The binder, an antibody Fv, covered a patch of helices and the loop that follows them on a HEAT repeat domain-containing protein from Chloroflexota. The patch mixed hydrophobic side chains, acidic groups and exposed backbone. All structures were models, and every effect on binding was predicted by evaluating those modelled interfaces, not measured.

Target sequence: MMTDNVNKLEYLLKQLNHVITSMRYSAARALGEYGDPAAIEPLLQTLKNDPVPAVRDAARIALLELGVDPTFAD

Starting design: VH: QVQLQQPGAELVKPGASVKLSCKASGYDVTYTLTNWVKQRPGQGLEWIGNIFYRTGKTHYNEKFKNKATLTVDTSSSTAYMQLSSLTSDDSAVYYCANRPNSGLYWGQGTLVTVSA VL: DIVMTQAAPSVPVTPGESVSISCRSSKSLLLSFGFTLLYWFLQRPGQSPQLLIYRVSNRASGVPDRFSGSGSGTAFTLRISRVEAEDVGVYYCLQSSSAVRTFGAGTKLELK

The two are predicted to dock like this:
Amino acid sequence: MMTDNVNKLEYLLKQLNHVITSMRYSAARALGEYGDPAAIEPLLQTLKNDPVPAVRDAARIALLELGVDPTFAD
Amino acid sequence: QVQLQQPGAELVKPGASVKLSCKASGYDVTYTLTNWVKQRPGQGLEWIGNIFYRTGKTHYNEKFKNKATLTVDTSSSTAYMQLSSLTSDDSAVYYCANRPNSGLYWGQGTLVTVSA
Amino acid sequence: DIVMTQAAPSVPVTPGESVSISCRSSKSLLLSFGFTLLYWFLQRPGQSPQLLIYRVSNRASGVPDRFSGSGSGTAFTLRISRVEAEDVGVYYCLQSSSAVRTFGAGTKLELK
């Protein structure tokens, strides 16, 4: 039986692709707080490709919380 | 003008601790990481860890997890690294590095010498 | 931890030659959404390191176009065309694709 932490991570990762902007924003921030490095790759995708600047900024902050500095993307 | 200021040198005794500083100026530190890097004389670069100013969240190389402690003081725009239980293997130059908006800025390094 | 291997500890070079410096990782650095967080730094004698290349192939601001990076997965190359005297120093690769960053041991570029 997988732990509740595995279920929470998978849930948040799915919410990064939610159709509702506020759900993607909240998921990005929660992934940073959760602290699992499995979120790094999905958050980099959100940072590069999400249409909403606020969601991209949430992904940037989450990556910083995970110890990754994505700012070389320019 | 973006700068990371580090003291030039620290002379310390074996078994003691030292707290190295890295003072940032010319930008807002809040949403930045400070990385710390060790370089022994004539040797390569080793990543020690980093710290996010806004939250104080740290990530360490396992090799340094019981040697280095990273902290920040956002109000003074200063990052710190404390090195504990110093031995001759800790004699090295220690760099801080940070990226505010564009570019990557390094301090000039602090030479730590552990000598009886 | 991901081990970064730079097989050549030094490379002698005559000014005007082109050289390649290799870096290999113990694990693939390819992320499924097109990111590979692989960096190259130069440390000139007596100086702090400086960033040359980020994300495999992107030159940092102010870096001449004779520096180029390539590679994917576990194998990466820094190429320096028409080496100049100012290019001497030690070149390091760095991976940042995991929570722990690791440097290669460095490759010293020396004039001969």

Residues are numbered sequentially along each chain, not by an antibody scheme. Binder residues are marked heavy or light.

In the starting design, heavy Tyr31, Leu33 and Phe52 rested on the target's Ile61 to Asp69 stretch. Light CDR-L1 lay against target Glu41, Leu44, Gln45 and Lys48, while heavy Arg99, light Tyr54 and light Arg55 met target Phe72. This design was the first reference.

## Step 1

Light L30T and F35Y together were expected to enhance affinity. Neither leucine nor threonine at light 30 made steady contact. Light Phe35 had packed on target Leu44 and Lys48, whereas tyrosine, the same ring with a hydroxyl added, kept only Lys48. These contacts did not explain the gain. Both changes entered the reference.

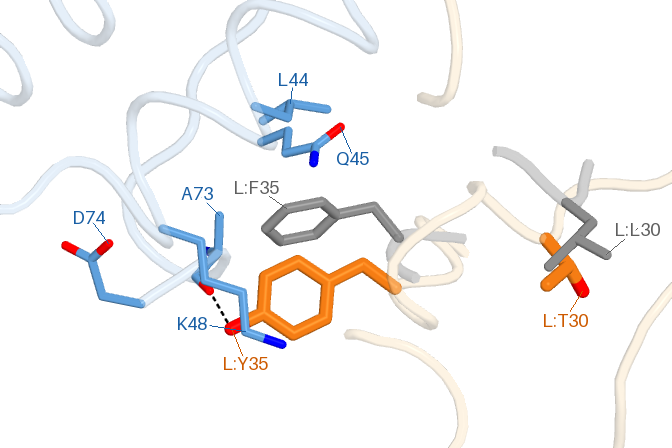
Light F35Y and L30T near target Leu44, Gln45 and Lys48, with old side chains gray, new ones orange and target residues blue. Throughout, dashed lines are the polar contacts of just the one model drawn; only those that persist from model to model count as bonds in the text.

## Step 2

With light L31D, Y54E and S97H, predicted binding was greatly reduced. Light Leu31 had packed on target Glu41, a contact that aspartate lost, perhaps through repulsion between the acids. Light Glu54 traded a glancing contact with target Phe72 for packing on Thr71, and light His97 reached target Glu41. Adding negative charge against this acidic surface was a plausible cost. The reference stayed.

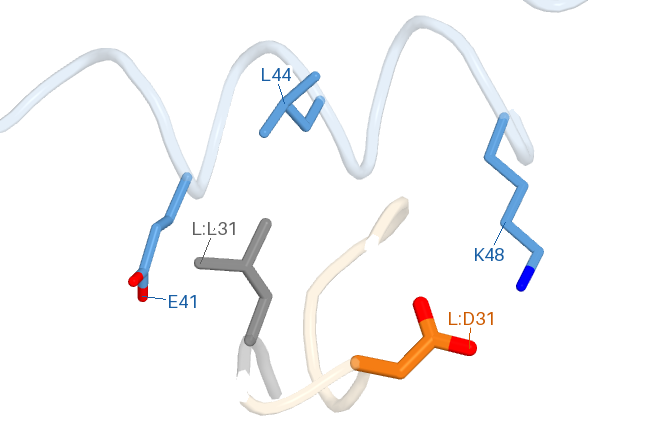
Light L31D beside target Glu41, Leu44 and Lys48.

## Step 3

Heavy H59M with light L31K, L37I and R55L came out far behind in the prediction and was discarded. No reliable pose emerged, so the new contacts were unknown. Heavy His59 had hydrogen-bonded to the backbone of target Leu66, which methionine could not reproduce, but the light chain changes could equally have been responsible.

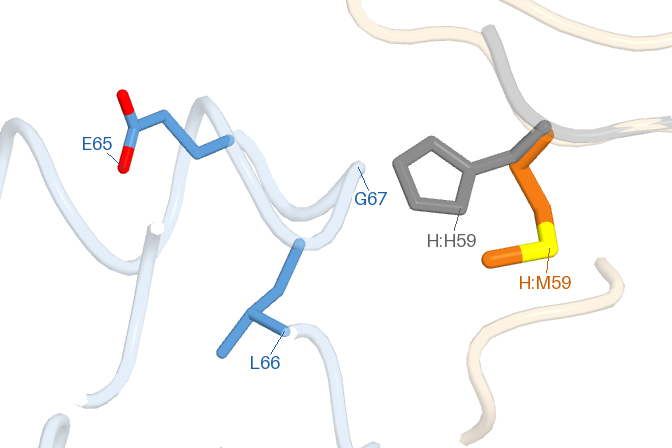
Heavy H59M laid onto the earlier pose, with target Glu65, Leu66 and Gly67.

## Step 4

Heavy R99Q and G103S with light S98T and A99P left predicted binding about the same. Heavy Gln99 kept arginine's packing on target Phe72 and added Asp69, suggesting that a neutral polar side chain could serve here. Heavy 103 remained out of steady contact, and light 98 and 99 lost only marginal contacts. Nothing was carried forward.

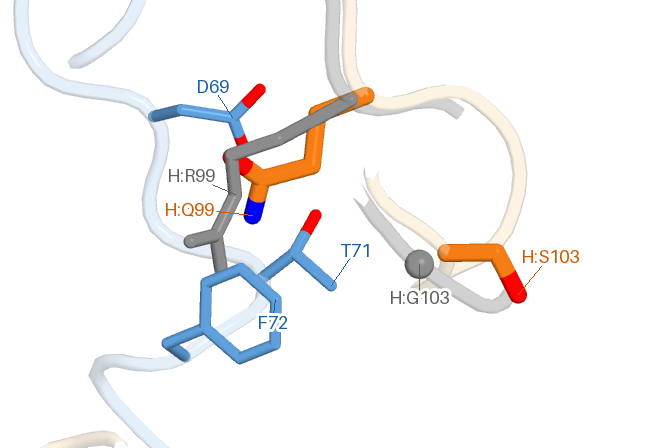
Heavy R99Q and G103S with target Asp69, Thr71 and Phe72.

## Step 5

Heavy R54F and T55S with light L31Q and G34I gave a predicted gain. Heavy Ser55 hydrogen-bonded to target Glu65, which threonine had only grazed, and heavy Phe54 brushed target Arg29 and Glu65. Light Ile34 packed on target Leu44 and Gln45, where glycine had offered no side chain.

The new bond and packing may have outweighed the loss of light 31's contact with target Glu41 and of heavy Lys57's bond to target Gly32. The whole set became the reference.

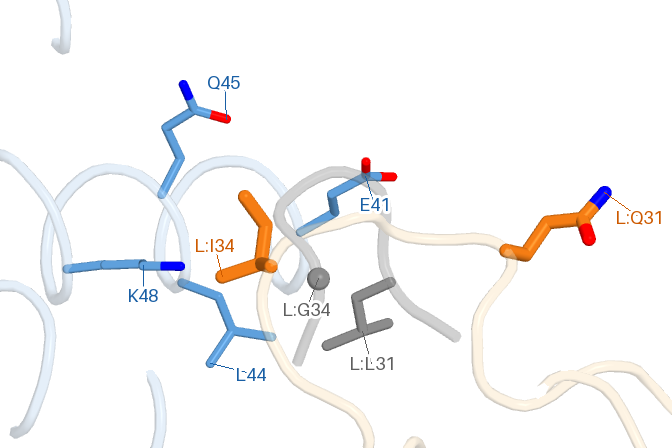
Light G34I and L31Q with target Glu41, Leu44, Gln45 and Lys48, the old binder laid onto the new pose.

## Step 6

Heavy L33F and S55T with light Y54M and A99V were predicted to bind far worse. The model settled on no dependable pose. The changes put at risk heavy Leu33's fit on target Leu64 and Gly67, heavy Ser55's bond to Glu65 and light Tyr54's packing on Ala73. Their effects could not be separated, and the reference held.

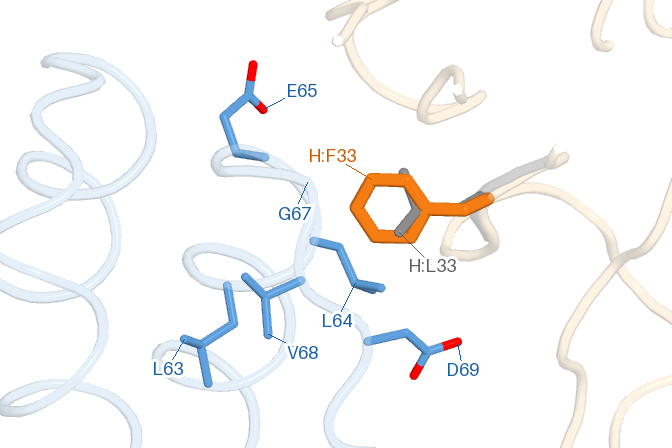
Heavy L33F laid onto the earlier pose, with target Leu64, Gly67 and neighbors.

## Step 7

Heavy N101A and light S32D were expected to reduce affinity and were not kept. Heavy 101 merely shifted a faint contact from target Thr71 to Ala73. Light 32 skimmed target Glu41 both before and after. The contacts explained little, although an aspartate so near a glutamate may have been unfavorable.

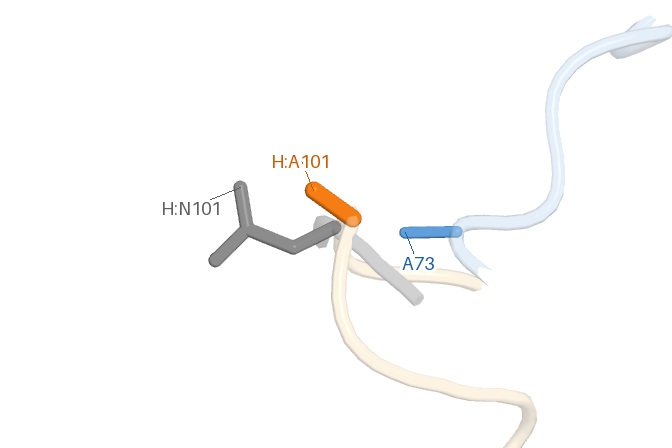
Heavy N101A near target Ala73.

## Step 8

For heavy L33R with light R55K and S98Y, the result was a large predicted loss. The pose was too uncertain to read. Arginine brought a long, charged side chain to where heavy Leu33 had packed on target Leu64 and Gly67, a likely mismatch. Light Arg55's packing on target Phe72 was also at stake. The reference remained.

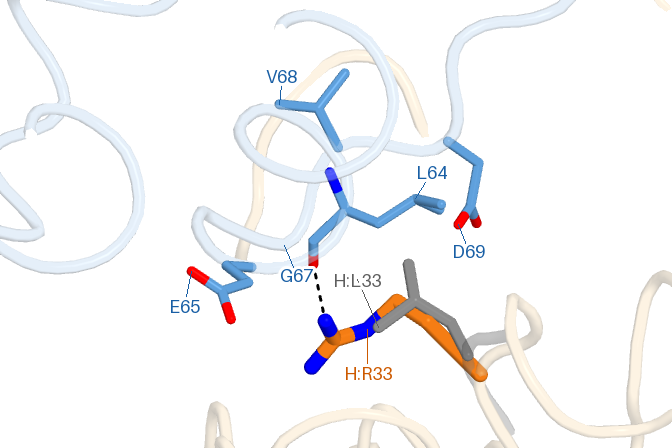
Heavy L33R with target Leu64, Glu65, Gly67, Val68 and Asp69.

## Step 9

Heavy R99E and light S32E came out behind in the prediction. Heavy Arg99 had packed on target Asp69 and Thr71 and bonded to the Thr71 backbone. Glutamate lost the Thr71 contacts and placed its negative charge near Asp69, a probable penalty. Light Glu32 lost serine's faint contact with target Glu41. Despite new contacts elsewhere in CDR-L1, the pair was dropped.

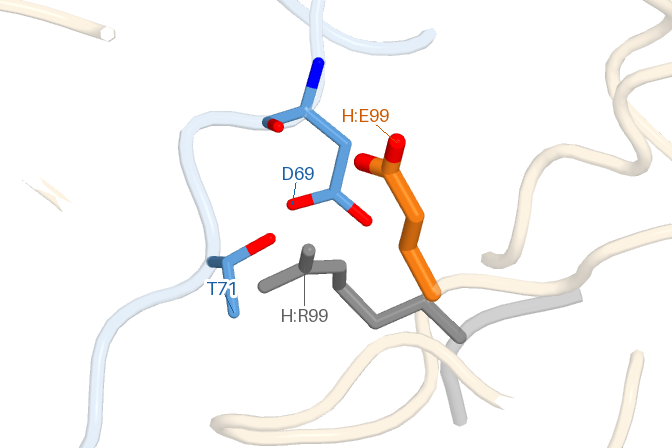
Heavy R99E beside target Asp69 and Thr71.

## Step 10

Predicted binding was sharply reduced by heavy F52N with light Y35R and Y39R. Heavy Phe52 had covered target Ile61, Leu64 and Glu65, whereas asparagine offered only a hydrogen bond to the Leu64 backbone. Light Arg35 gave up tyrosine's packing on target Leu44 and Lys48, and light Arg39 only grazed target Asp69 and Thr71. Polar groups apparently compensated poorly for the lost aromatic packing, and the reference stood.

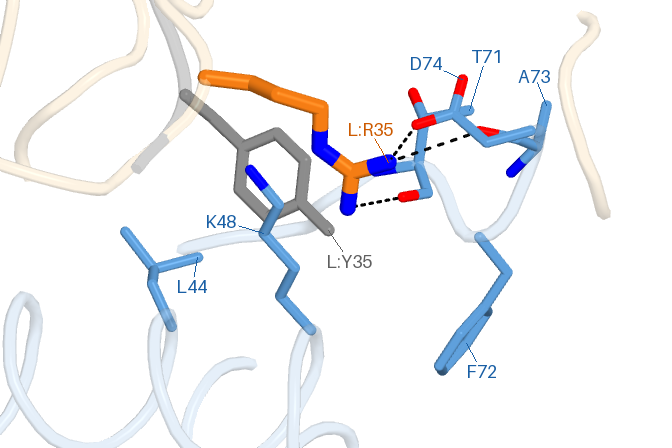
Light Y35R with target Leu44, Lys48 and Thr71 to Asp74.

## Step 11

Heavy L33F and F52I were expected to reduce affinity greatly and were set aside. Heavy Phe33 kept target Leu64 and Gly67 and added Asp69, but heavy Ile52 held only Leu64. Heavy Asn50, Ser55 and His59 lost their hydrogen bonds to target Gly67, Glu65 and Leu66, respectively. Although other contacts formed, the altered shapes seemed to have unseated CDR-H2.

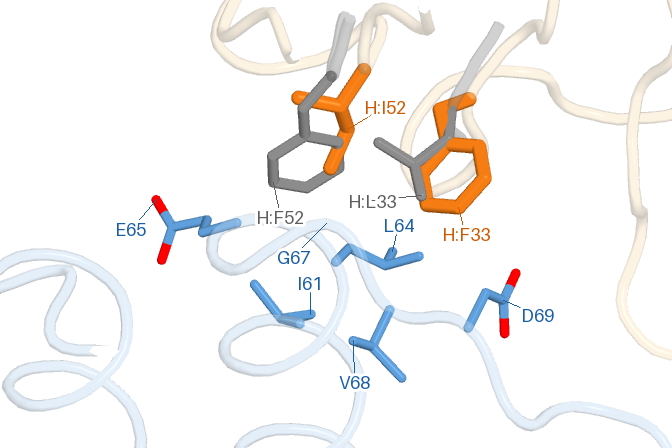
Heavy L33F and F52I against target Ile61, Leu64, Glu65 and Gly67 to Asp69.

## Step 12

The variant with heavy F52L and light Y35V was predicted to bind worse. Heavy Leu52 retained target Leu64 and Glu65 but not Ile61, and heavy Ser55's bond to Glu65 disappeared. Light Val35 left target Leu44 and Lys48 for Phe72. Both smaller side chains stayed hydrophobic, so reach and shape probably mattered too. New backbone bonds from heavy Lys57 and His59 did not make up the difference, and the reference was retained.

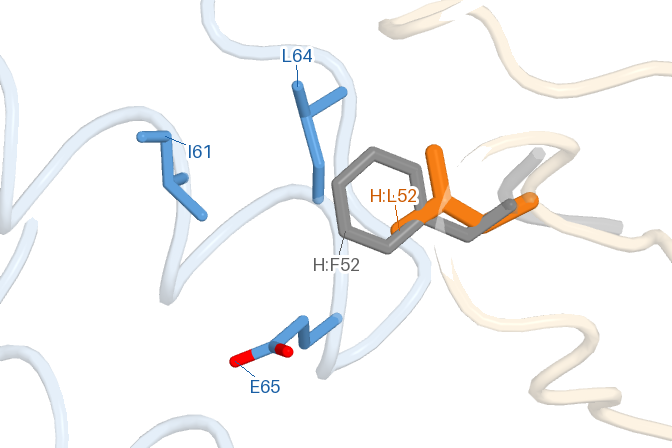
Heavy F52L against target Ile61, Leu64 and Glu65.

## Step 13

Heavy L33S and R99I produced a large predicted loss and were not adopted. No trustworthy pose was found. Serine was probably too small and polar to replace leucine on target Leu64 and Gly67, and isoleucine's side chain could not make arginine's hydrogen bond to target Thr71. Either could have contributed.

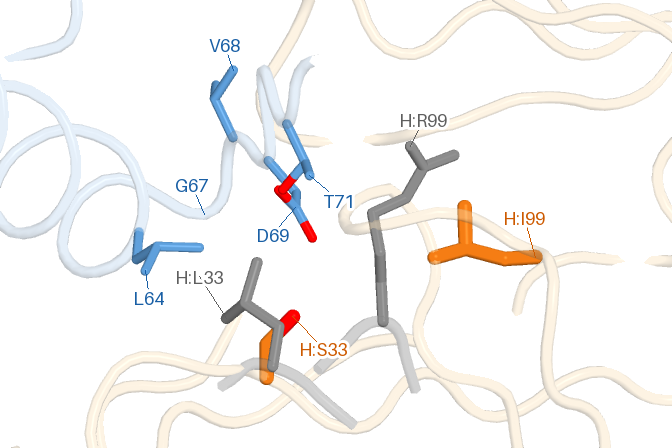
Heavy R99I and L33S laid onto the earlier pose, with target Leu64, Gly67 to Asp69 and Thr71.

## Step 14

Heavy Y31F, L33I and S102F with light S32R fell far behind in the prediction. Heavy Phe31 still packed on target Ile61, heavy Ile33 still met Leu64 and Gly67, and heavy 102 remained peripheral. Light Arg32 lost serine's slight contact with target Glu41, and heavy Arg99 lost its bond to target Thr71. These modest differences did not account for so large a drop. The reference stayed.

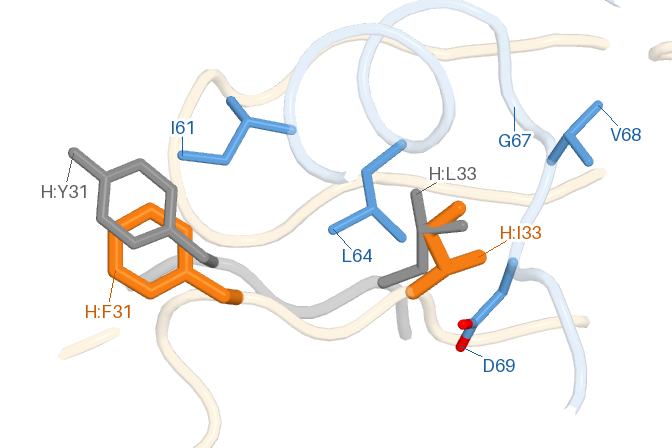
Heavy L33I and Y31F with target Ile61, Leu64 and Gly67 to Asp69.

## Step 15

Heavy L33I and F52Y were predicted to bind much worse and were left out. Heavy Ile33 extended its packing to target Val68 and Asp69, and heavy Lys57 gained bonds, including a salt bridge with target Glu65. However, heavy Tyr52 and Tyr31 both lacked the earlier packing on target Ile61, and heavy Arg99 lost its Thr71 bond. Every replacement for heavy Phe52 had now lost that position's contact with Ile61, suggesting that it mattered.

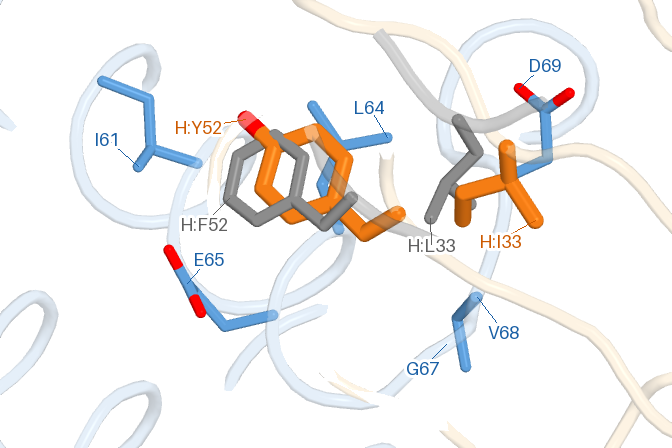
Heavy L33I and F52Y with target Ile61, Leu64, Glu65 and Gly67 to Asp69.

## Step 16

With light Q31L, Y39H and Y54F, predicted binding was improved. The restored light Leu31 packed on target Glu41 and Leu44, where glutamine had made no steady contact. Light His39 packed on target Phe72, whereas tyrosine had only brushed Asp69. Light Phe54 kept target Ala73 and added Asp74.

Heavy Arg99 exchanged its backbone bond to target Thr71 for one to Asp74, and heavy Gly103 bonded backbone to backbone with target Ala73, though light Tyr35 left target Lys48. A closer fit around the target's terminal loop may have helped. All three changes joined the reference.

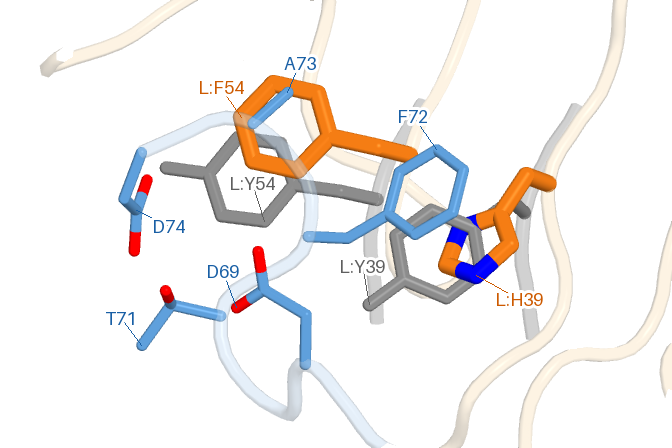
Light Y54F and Y39H with target Asp69 and Thr71 to Asp74.

## Step 17

Light R55L and A99D brought a large predicted loss. Light Arg55 had packed on target Thr71, bonded to its backbone and formed a salt bridge with Asp74. Leucine could supply neither polar interaction and only skimmed target Pro70. Light 99 stayed marginal as aspartate, while heavy Arg99 rearranged and lost target Asp69. Removing light Arg55's interactions was the likelier cause, and the reference was kept.

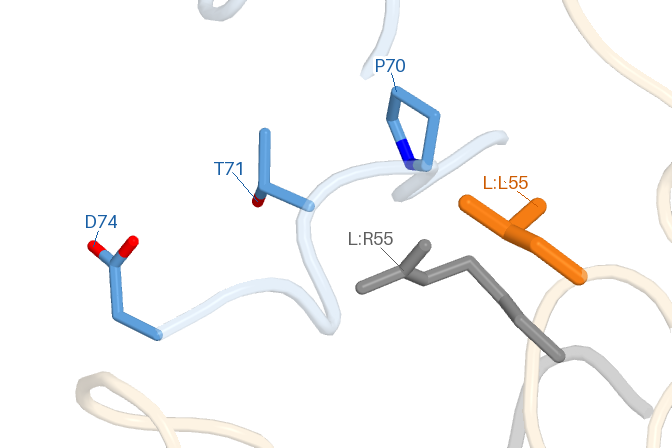
Light R55L with target Pro70, Thr71 and Asp74.

## The final design and the target's preferences

The best design was the reference from step 16, carrying heavy R54F and T55S and light L30T, G34I, F35Y, Y39H and Y54F. It was predicted to bind far better than the start, with a confidently modelled interface.

Final design: VH: QVQLQQPGAELVKPGASVKLSCKASGYDVTYTLTNWVKQRPGQGLEWIGNIFYFSGKTHYNEKFKNKATLTVDTSSSTAYMQLSSLTSDDSAVYYCANRPNSGLYWGQGTLVTVSA VL: DIVMTQAAPSVPVTPGESVSISCRSSKSLTLSFIYTLLHWFLQRPGQSPQLLIFRVSNRASGVPDRFSGSGSGTAFTLRISRVEAEDVGVYYCLQSSSAVRTFGAGTKLELK

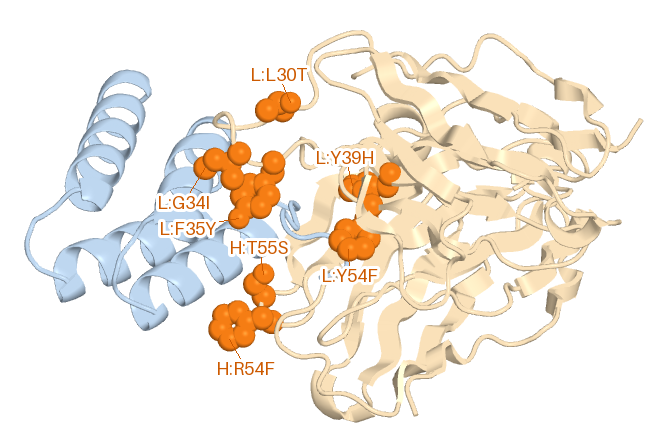
The final complex, target pale blue and binder pale orange, with side chains that differ from the start as orange spheres.

Because changes always came in groups, the preferences at single positions were inferences. Over target Ile61, Leu64 and Gly67, the predictions favored leucine at heavy 33 and phenylalanine at heavy 52, with heavy Tyr31 alongside. Nearby, heavy Ser55 supplied a hydrogen bond to target Glu65, and heavy His59 and light Arg101 bonded to exposed target backbone. Along the helix from target Glu41 to Lys48, the favored arrangement was hydrophobic light Leu31 and Ile34, aromatic light Tyr35 and a small, hydrogen-bonding light Ser32.

At the terminal loop, the predictions favored enclosing target Phe72 with light His39 and hydrophobic neighbors such as heavy Leu104 and light Phe41, with light Phe54 against Ala73 and Asp74. Heavy Arg99 and light Arg55 paired with target Asp69 and Asp74, although a variant with heavy Gln99 had held level earlier. The predictions argued against acidic side chains near target Glu41 or Asp69, against removing the ring at light 35 or the arginine at light 55, and against even conservative replacements at heavy 33 and 52.